# A minibinder against the UPF0235 protein F2789_15115

The surface at issue on F2789_15115, a UPF0235 protein from an Actinomycetes bacterium, took in a strand and the loop before it, parts of two helices and the C-terminal tail. Every structure and binding outcome described here came from computation, not experiment.

Target sequence: MTVDLITAVDGGVLLAVYVQPGAKRNAAVGLHDGALKLAVAAPPREGAANEAVVRLVAELFGVARRQVELVSGGLSRHKRIAVSSISVADAQGVLAAFFPPK

Starting binder, 81 residues: DDYERRMRKAARALRDDDEGRYEIVAAYEDLLIVRNVNKPDDWRPVRLTKSGTLFFMQAGPDPEDAREALLRYLENLERRQ

Here is the predicted structure of the unmutated complex.
């Protein structure tokens, strides 16, 4: 399986995300098979988990909610999330704390 | 006090986290250094957001490395503004 955590796209970056549903709280907790692992505490209603993921990513990157968009995986734990108006280098800097130490 | 309430909620969440049971060792505003109570070589920087979300960063054996990782994360957030 080839998973790129961060991919350059037109106008921003695309993130590989793994979502752990049913959590007691929203959290970013590290990597899962190369994807950013997010725990979400979403109510059992349509789109709530996807909304929680978008908000969590916006908080993580310090960007406006409108800059964050679910691109794929709406019904899957494996999601692709676009963050507009940031570079790959900026995204790597933000996520460096989640990379394993050397 | 909103800060105190957030810190109490964070401490409670850290004792019952899926990644382990953590204690807060140091705190400055919303920046935390936590240690796994069952794994003394497991130190993690954690950011507590105003919404109450916890951003757990990579675990490591040295608390000073955890502090440095947290500061670099915040620098990168501020640089984009």
């Amino acid at each position: 399986m080839t998973v790129d955590l961060i991919t350059a796209v037109d106008g921003g970056v695309l993130l590989a995300v793994y979502v752990q549903p049913g959590a007691k709280r929203n959290a970013a907790v590290g990597l899962h098979d190369g994807a950013l692992k997010l725990a979400v505490a979403a109510p059992p209603r349509e789109g709530a988990a996807n909304e929680a993921v978008v908000r969590l990513v916006a908080e993580l990157f310090g960007v406006a909610r409108r800059q964050v968009e679910l691109v794929s995986g709406g019904l899957s734990r494996h999601k692709r999330i676009a963050v507009s108006s940031i570079s790959v280098a900026d995204a790597q800097g933000v996520l460096a704390a989640f990379f394993p130490p050397k | 006090d909103d800060y105190e309430r957030r810190m109490r909620k964070a401490a409670r969440a850290l004792r019952d986290d899926d990644e382990g049971r953590y204690e807060i060792v140091a705190a400055y505003e919303d920046l935390l250094i936590v240690r796994n109570v069952n794994k003394p070589d497991d130190w993690r920087p954690v950011r507590l957001t105003k919404s109450g979300t916890l951003f757990f960063m990579q675990a490591g054996p040295d608390p000073e490395d955890a502090r440095e990782a947290l500061l670099r994360y915040l620098e990168n957030l501020e640089r984009r503004q």

The starting binder had no reliable modelled position on the target. Each variant was compared with the template, meaning the best design up to that point.

## The binder's fourth strand and its neighbours

The sequence containing E19Q+F55Y+Y73R+L77M was predicted to bind more loosely than the start. The substitutions fell in a loop, the fourth strand and the second helix. Neither design docked convincingly, so no contact could explain the difference, and the start remained the template.

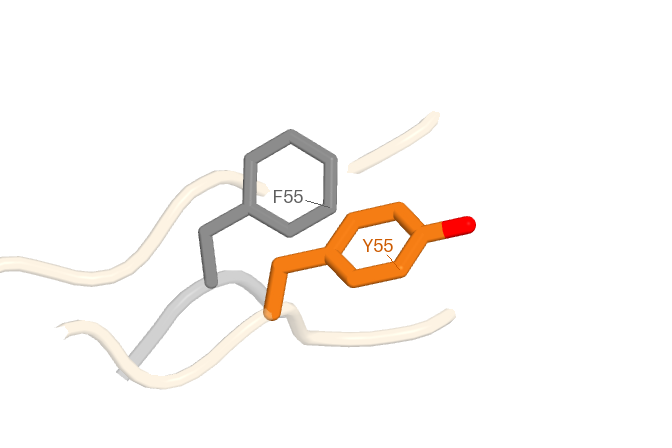
F55Y, with the old binder laid onto the new pose and no target residue near enough to draw; close-ups show old side chains in gray, new ones in orange and target residues in blue. Throughout, dashed lines are the polar contacts of just the one model drawn; the text counts only contacts that most of the models share.

Set against the template, F56W+A59Q+L77M was inferior in predicted binding. It enlarged side chains in the fourth strand and the following loop, but the binder's placement stayed uncertain, and the variant was dropped.

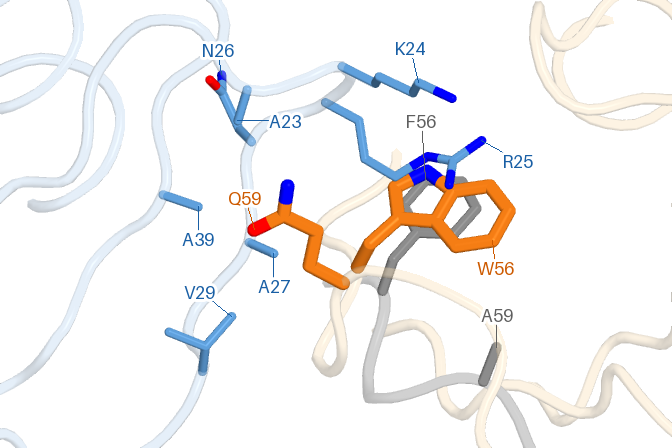
F56W+A59Q near target Ala23 to Ala27, Val29 and Ala39, with the old binder laid onto the new pose.

Introducing M57F improved predicted binding, and this variant became the template. A well-defined complex now appeared, with binder Phe57, in the loop after the fourth strand, resting on target Ala97 and Phe98. A rigid ring probably suited this hydrophobic helix end better than flexible methionine.

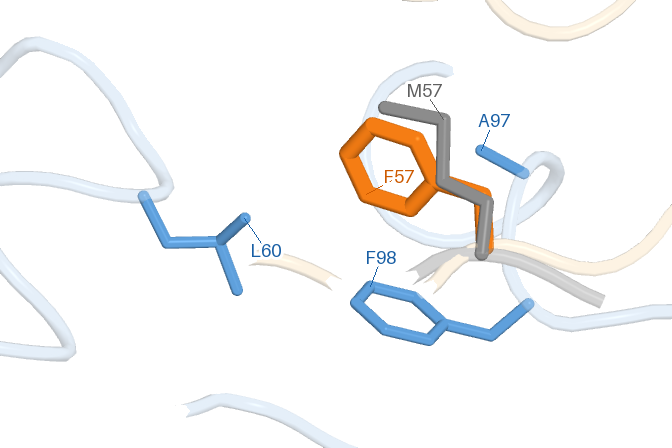
M57F with target Leu60, Ala97 and Phe98.

## The target's helices and tail

For Y73F, the computed change in binding was a decrease. Tyr73, on the binder's second helix, had lain against target Leu60 and Val94 and hydrogen-bonded to the Leu60 backbone. Phenylalanine lacks only the hydroxyl, yet the pose became uncertain, suggesting that this bond helped locate the helix. Tyrosine stayed.

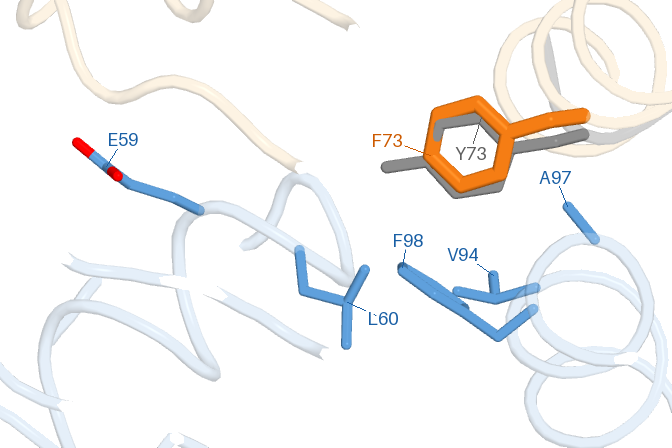
Y73F with target Glu59, Leu60, Val94, Ala97 and Phe98.

With N38D+F56R+Q58F, the binder's predicted hold tightened, giving a new template. Binder Phe58 kept glutamine's backbone hydrogen bond to target Ala97, while its packing shifted from Phe98 and Phe99 to Phe99, Pro100 and Pro101. Binder Asp65 also reached Pro101. Aromatic rings stack well on proline, which may have helped, though no substitution was isolated.

Binder Arg56 kept the backbone bond to target Ala28 but gave up phenylalanine's packing on Ala27 and Val29. Position 38 had no lasting target contact either way. The gain came despite the loss of three links from the binder: Asp16 and Gly52 to target Arg25, and Arg44 to the Val29 backbone.

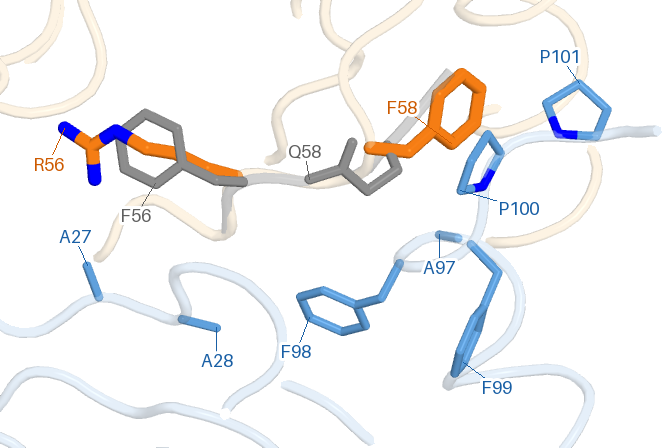
Q58F and F56R with target Ala27, Ala28 and Ala97 to Pro101.

E68A left predicted affinity about where it was. Neither glutamate nor alanine at this second-helix position touched the target consistently, which fitted the neutral result. The template was unchanged.

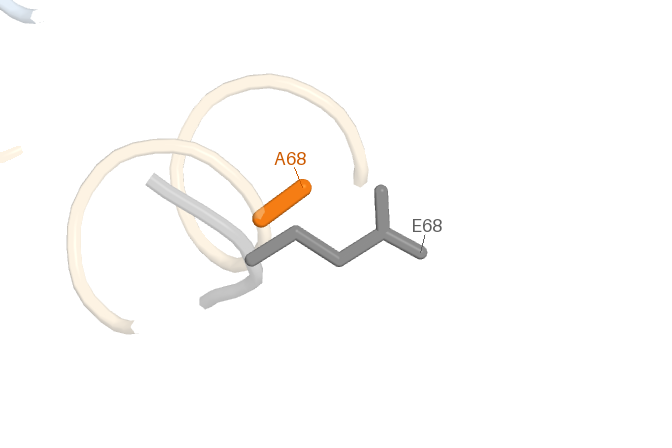
E68A, with no target residue near enough to draw.

The sequence containing N76F was predicted to bind far more loosely and was set aside. Binder Asn76 had sat against Gly93 in a target helix, and with phenylalanine there was no dependable pose. The larger ring may have been hard to accommodate in this particular template.

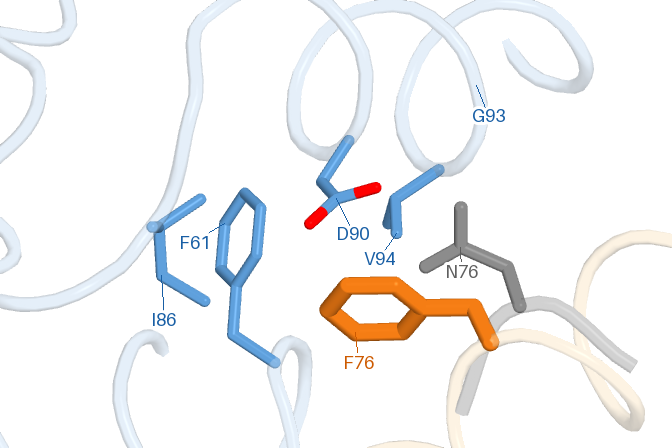
N76F with target Phe61, Ile86, Asp90, Gly93 and Val94.

Against the template, T49W+F58M+R80T proved far inferior in modelled binding. In the binder, Thr49 had hydrogen-bonded to target Glu59, Phe58 had covered the tail, and Arg80 had bonded to the Phe61 backbone while touching Ile86 and Asp90. With all three disturbed, the complex lost definition and no single cause could be assigned. None was kept.

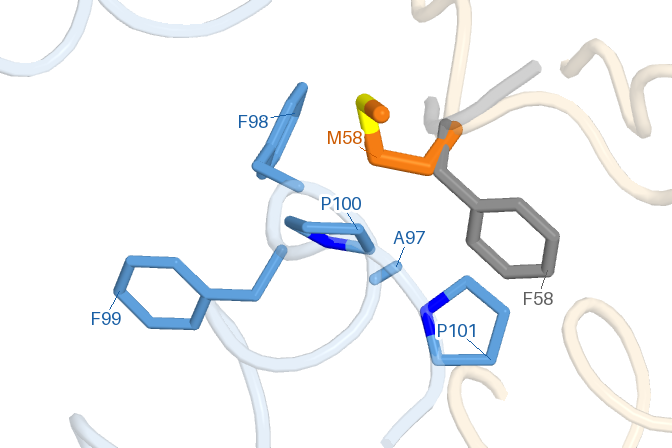
F58M with target Ala97 to Pro101.

Introducing Y73E+N76D+L77Y+R80Q brought a steep decline in predicted binding, and the variant was discarded. It replaced binder residues that had met target Leu60, Phe61, Gly93 and Val94, among others, and no clear pose remained. Two new carboxylates facing a largely nonpolar surface near target Asp90 were a plausible liability, as was losing the Tyr73 hydrogen bond.

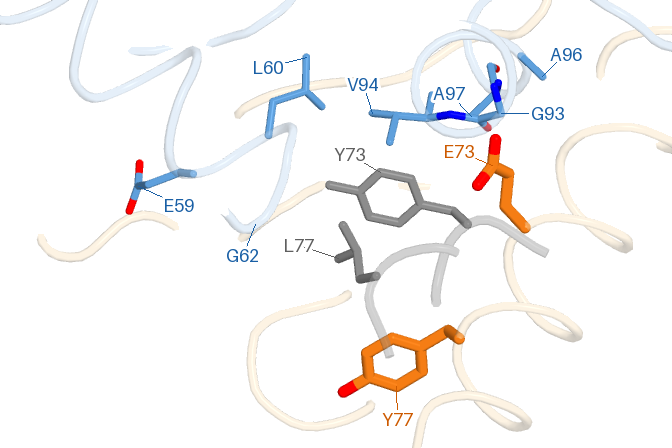
Y73E and L77Y near target Glu59, Leu60, Gly62, Gly93, Val94, Ala96 and Ala97, with the variant laid onto the earlier pose.

F58V alone produced a large decrease in computed binding, and the docking became unreliable. Valine is hydrophobic, but short and branched near the backbone, so it probably could not reach along target Phe99, Pro100 and Pro101 as the ring had. The binder kept Phe58.

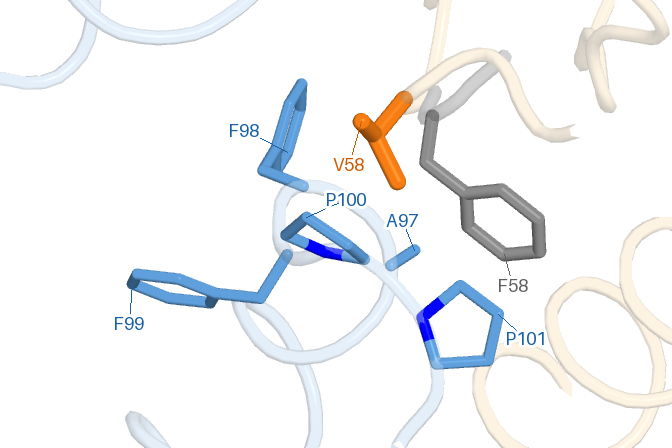
F58V with target Ala97 to Pro101.

With T49N+F57Y+L77V, the predicted hold loosened greatly, and the template stood. Binder Thr49 had bonded to target Glu59, Leu77 had touched Phe61, and Phe57 had nestled among Leu60, Ala97 and Phe98. A hydroxyl in that hydrophobic patch could have been costly, but with three substitutions and no trustworthy pose this remained conjecture.

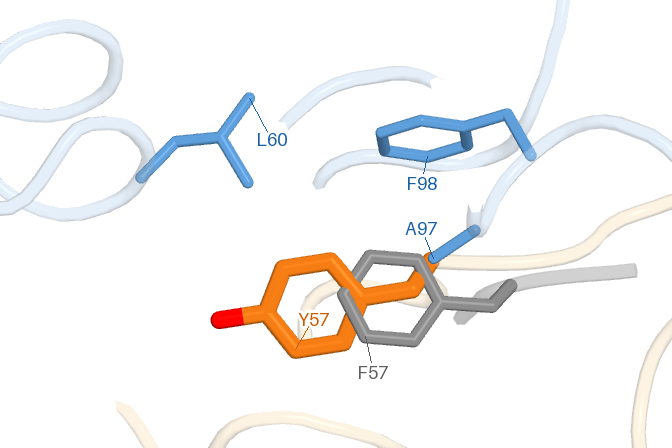
F57Y near target Leu60, Ala97 and Phe98, with the variant laid onto the earlier pose.

## Around target Asp90 and Arg25

R44I+L77V+R79K raised predicted affinity greatly and became the template. Binder Ile44, in the third strand, gave up arginine's faint contact with target Val29. Val77 only grazed target Leu60, Phe61 and Gly62, where leucine had leaned on Phe61, and Lys79 preserved the salt bridge to target Asp90.

The visible gains lay elsewhere: binder Asp16 packed on target Lys24 and regained its salt bridge to Arg25, and Gly52 again hydrogen-bonded to Arg25. The binder may have settled differently, although no single substitution could be credited. L77V was evidently tolerable here, despite its part in the previous variant.

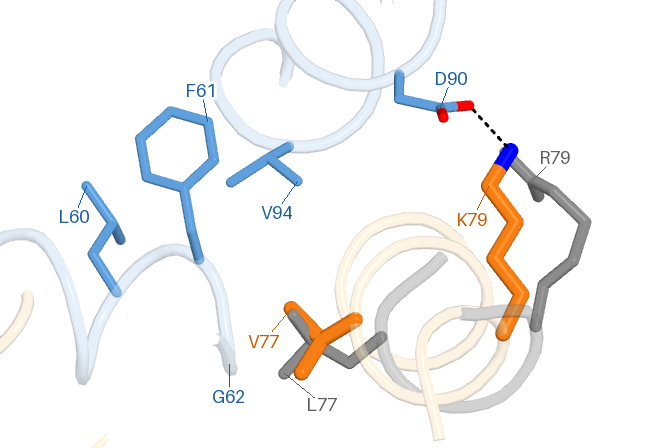
L77V and R79K with target Leu60, Phe61, Gly62, Asp90 and Val94.

The sequence containing K39N+D41N+N76F was predicted to bind much more loosely and was not kept. Binder loop positions 39 and 41 stayed clear of the target, while Phe76 touched Gly93 and Val94 as asparagine had. Binder Arg80 gained contact with Asp90, but Asp16 left target Lys24, and Gly52 and Leu54 lost their backbone hydrogen bonds to Arg25 and Asn26. That fraying may have accounted for the decline.

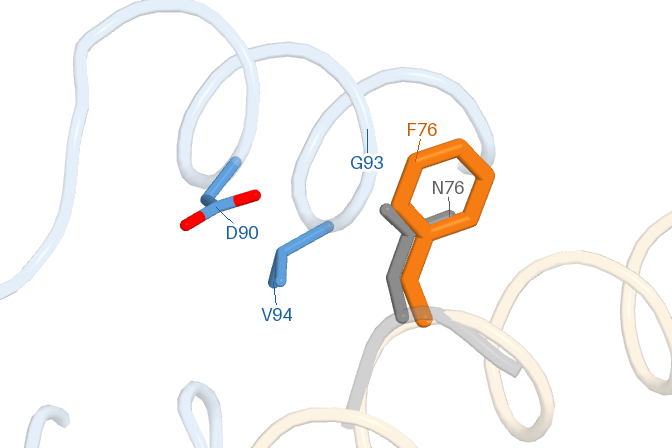
N76F with target Asp90, Gly93 and Val94.

Set against the same template, D17V+D41N+E68A+N76F was superior in predicted binding and replaced it. Val17, on the binder's first helix, met target Val29 as aspartate had, offering a nonpolar partner in place of a charge. Phe76 spread over target Asp90, Gly93 and Val94, while binder positions 41 and 68 remained out of contact. Binder Asp16 gained packing on Arg25, and Arg56 bonded to the Val29 backbone.

D41N and N76F had also been in the preceding variant, so the reversal pointed to adding D17V and E68A or to keeping Lys39. D17V was an appealing explanation, since E68A alone had been neutral, but it was never isolated.

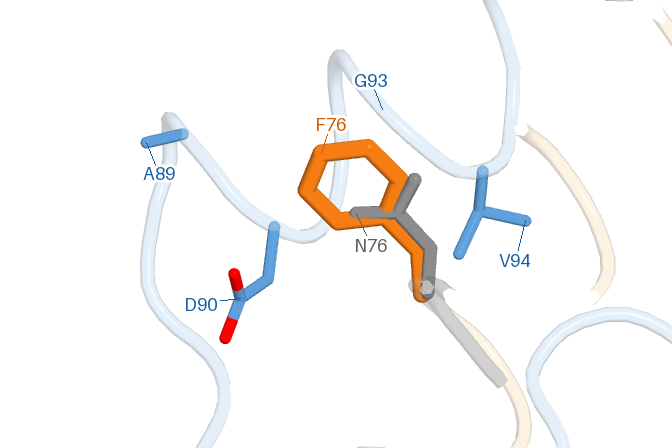
N76F with target Ala89, Asp90, Gly93 and Val94.

## Along the target's last helix

Introducing R12K+F57L+F58Y caused a large decline in predicted binding, so the template stayed. Binder Leu57 and Tyr58 retained the partners of the two phenylalanines, and Thr53 gained contact with target Glu59. Lys12, however, put a positive charge near target Arg25, which arginine had only brushed. Repulsion or a poorer fit at 57 and 58 may have contributed, but the contacts did not settle it.

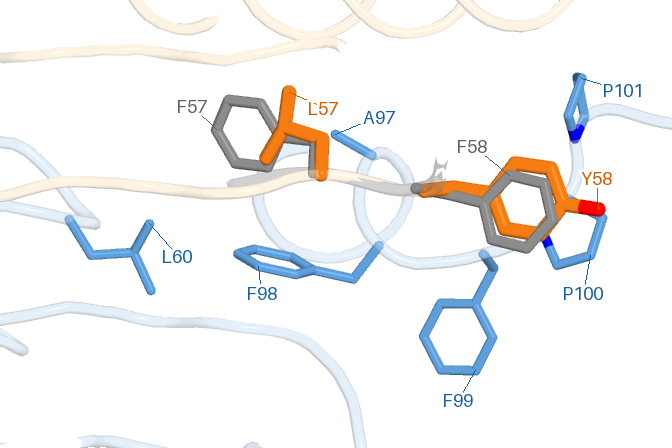
F58Y and F57L with target Leu60 and Ala97 to Pro101.

For A26E+A69G+K79R, computed binding showed essentially no change. Binder position 26, in the first strand, stayed off the target. Gly69 scarcely reached target Ala97, where alanine had packed, and Arg79 lacked lysine's salt bridge to Asp90. Those contacts seemed dispensable in this combination, and the template was retained.

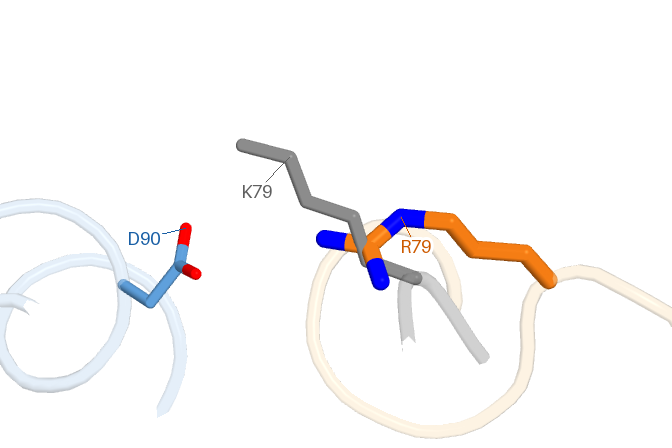
K79R with target Asp90, the old binder laid onto the new pose.

With T49V+A69G+F76Q, the predicted hold was about the same, and the template again stayed. Binder Val49 lost threonine's hydrogen bond to target Glu59, Gly69 left Ala97, and Gln76 touched only Gly93. Binder Phe55 also lost contact with Ala28 and Leu56. New packing of binder Tyr73 on Ala97 and Val77 on Phe61 may have compensated.

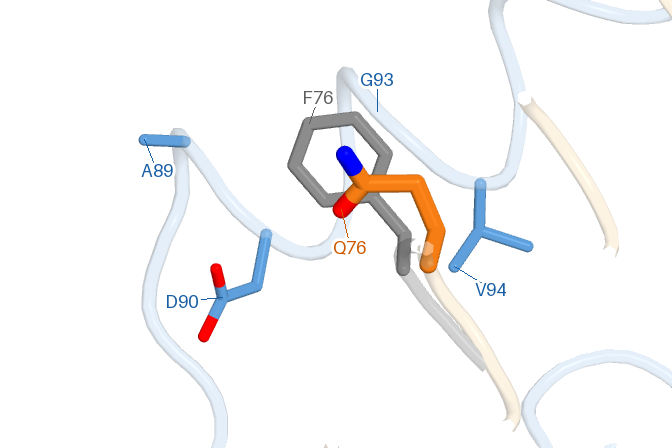
F76Q with target Ala89, Asp90, Gly93 and Val94.

## The interface as a whole

The best design was the template reached with D17V+D41N+E68A+N76F, which also carried M57F, N38D+F56R+Q58F and R44I+L77V+R79K. It had a confidently modelled interface and far better predicted binding than the start.

Final binder: DDYERRMRKAARALRDVDEGRYEIVAAYEDLLIVRNVDKPNDWIPVRLTKSGTLFRFFAGPDPEDARAALLRYLEFVEKRQ

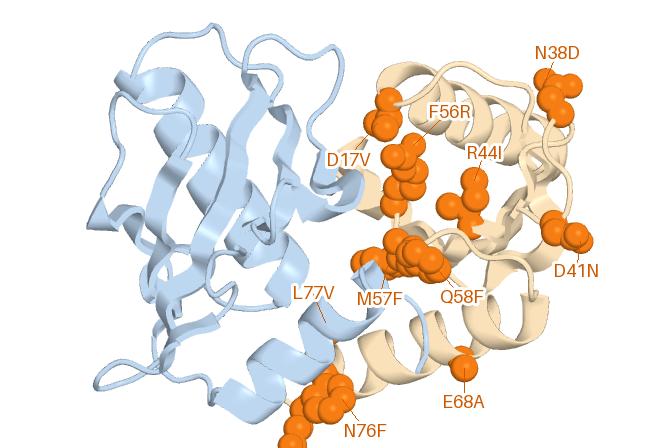
The final complex, with the target pale blue, the binder pale orange and side chains that differ from the start as orange spheres.

The predictions favored phenylalanine at binder positions 57 and 58, covering target Ala97 to Pro101, and tyrosine at 73, packing on Leu60 and Val94 and bonding to the Leu60 backbone. These had the clearest support from single substitutions.

The best model also paired the backbone of binder Leu54 and Arg56 with target Asn26 and Ala28. Nonpolar Phe55 lay against target Leu56 and Leu60, and Val17 against Val29. Acidic Asp16 met target Arg25, and binder Thr49, Ser51 and Thr53 offered hydrogen bonds to Glu59. The Thr49 bond, Ala69 packing and Lys79 salt bridge appeared negotiable, and the value of Phe76 depended on the surrounding sequence.

The predictions argued against valine at binder position 58 and against removing the Tyr73 hydroxyl. More tentatively, since the evidence came from combined substitutions, they disfavored acids at 73 and 76, replacements for Phe57, and a positive charge close to target Arg25.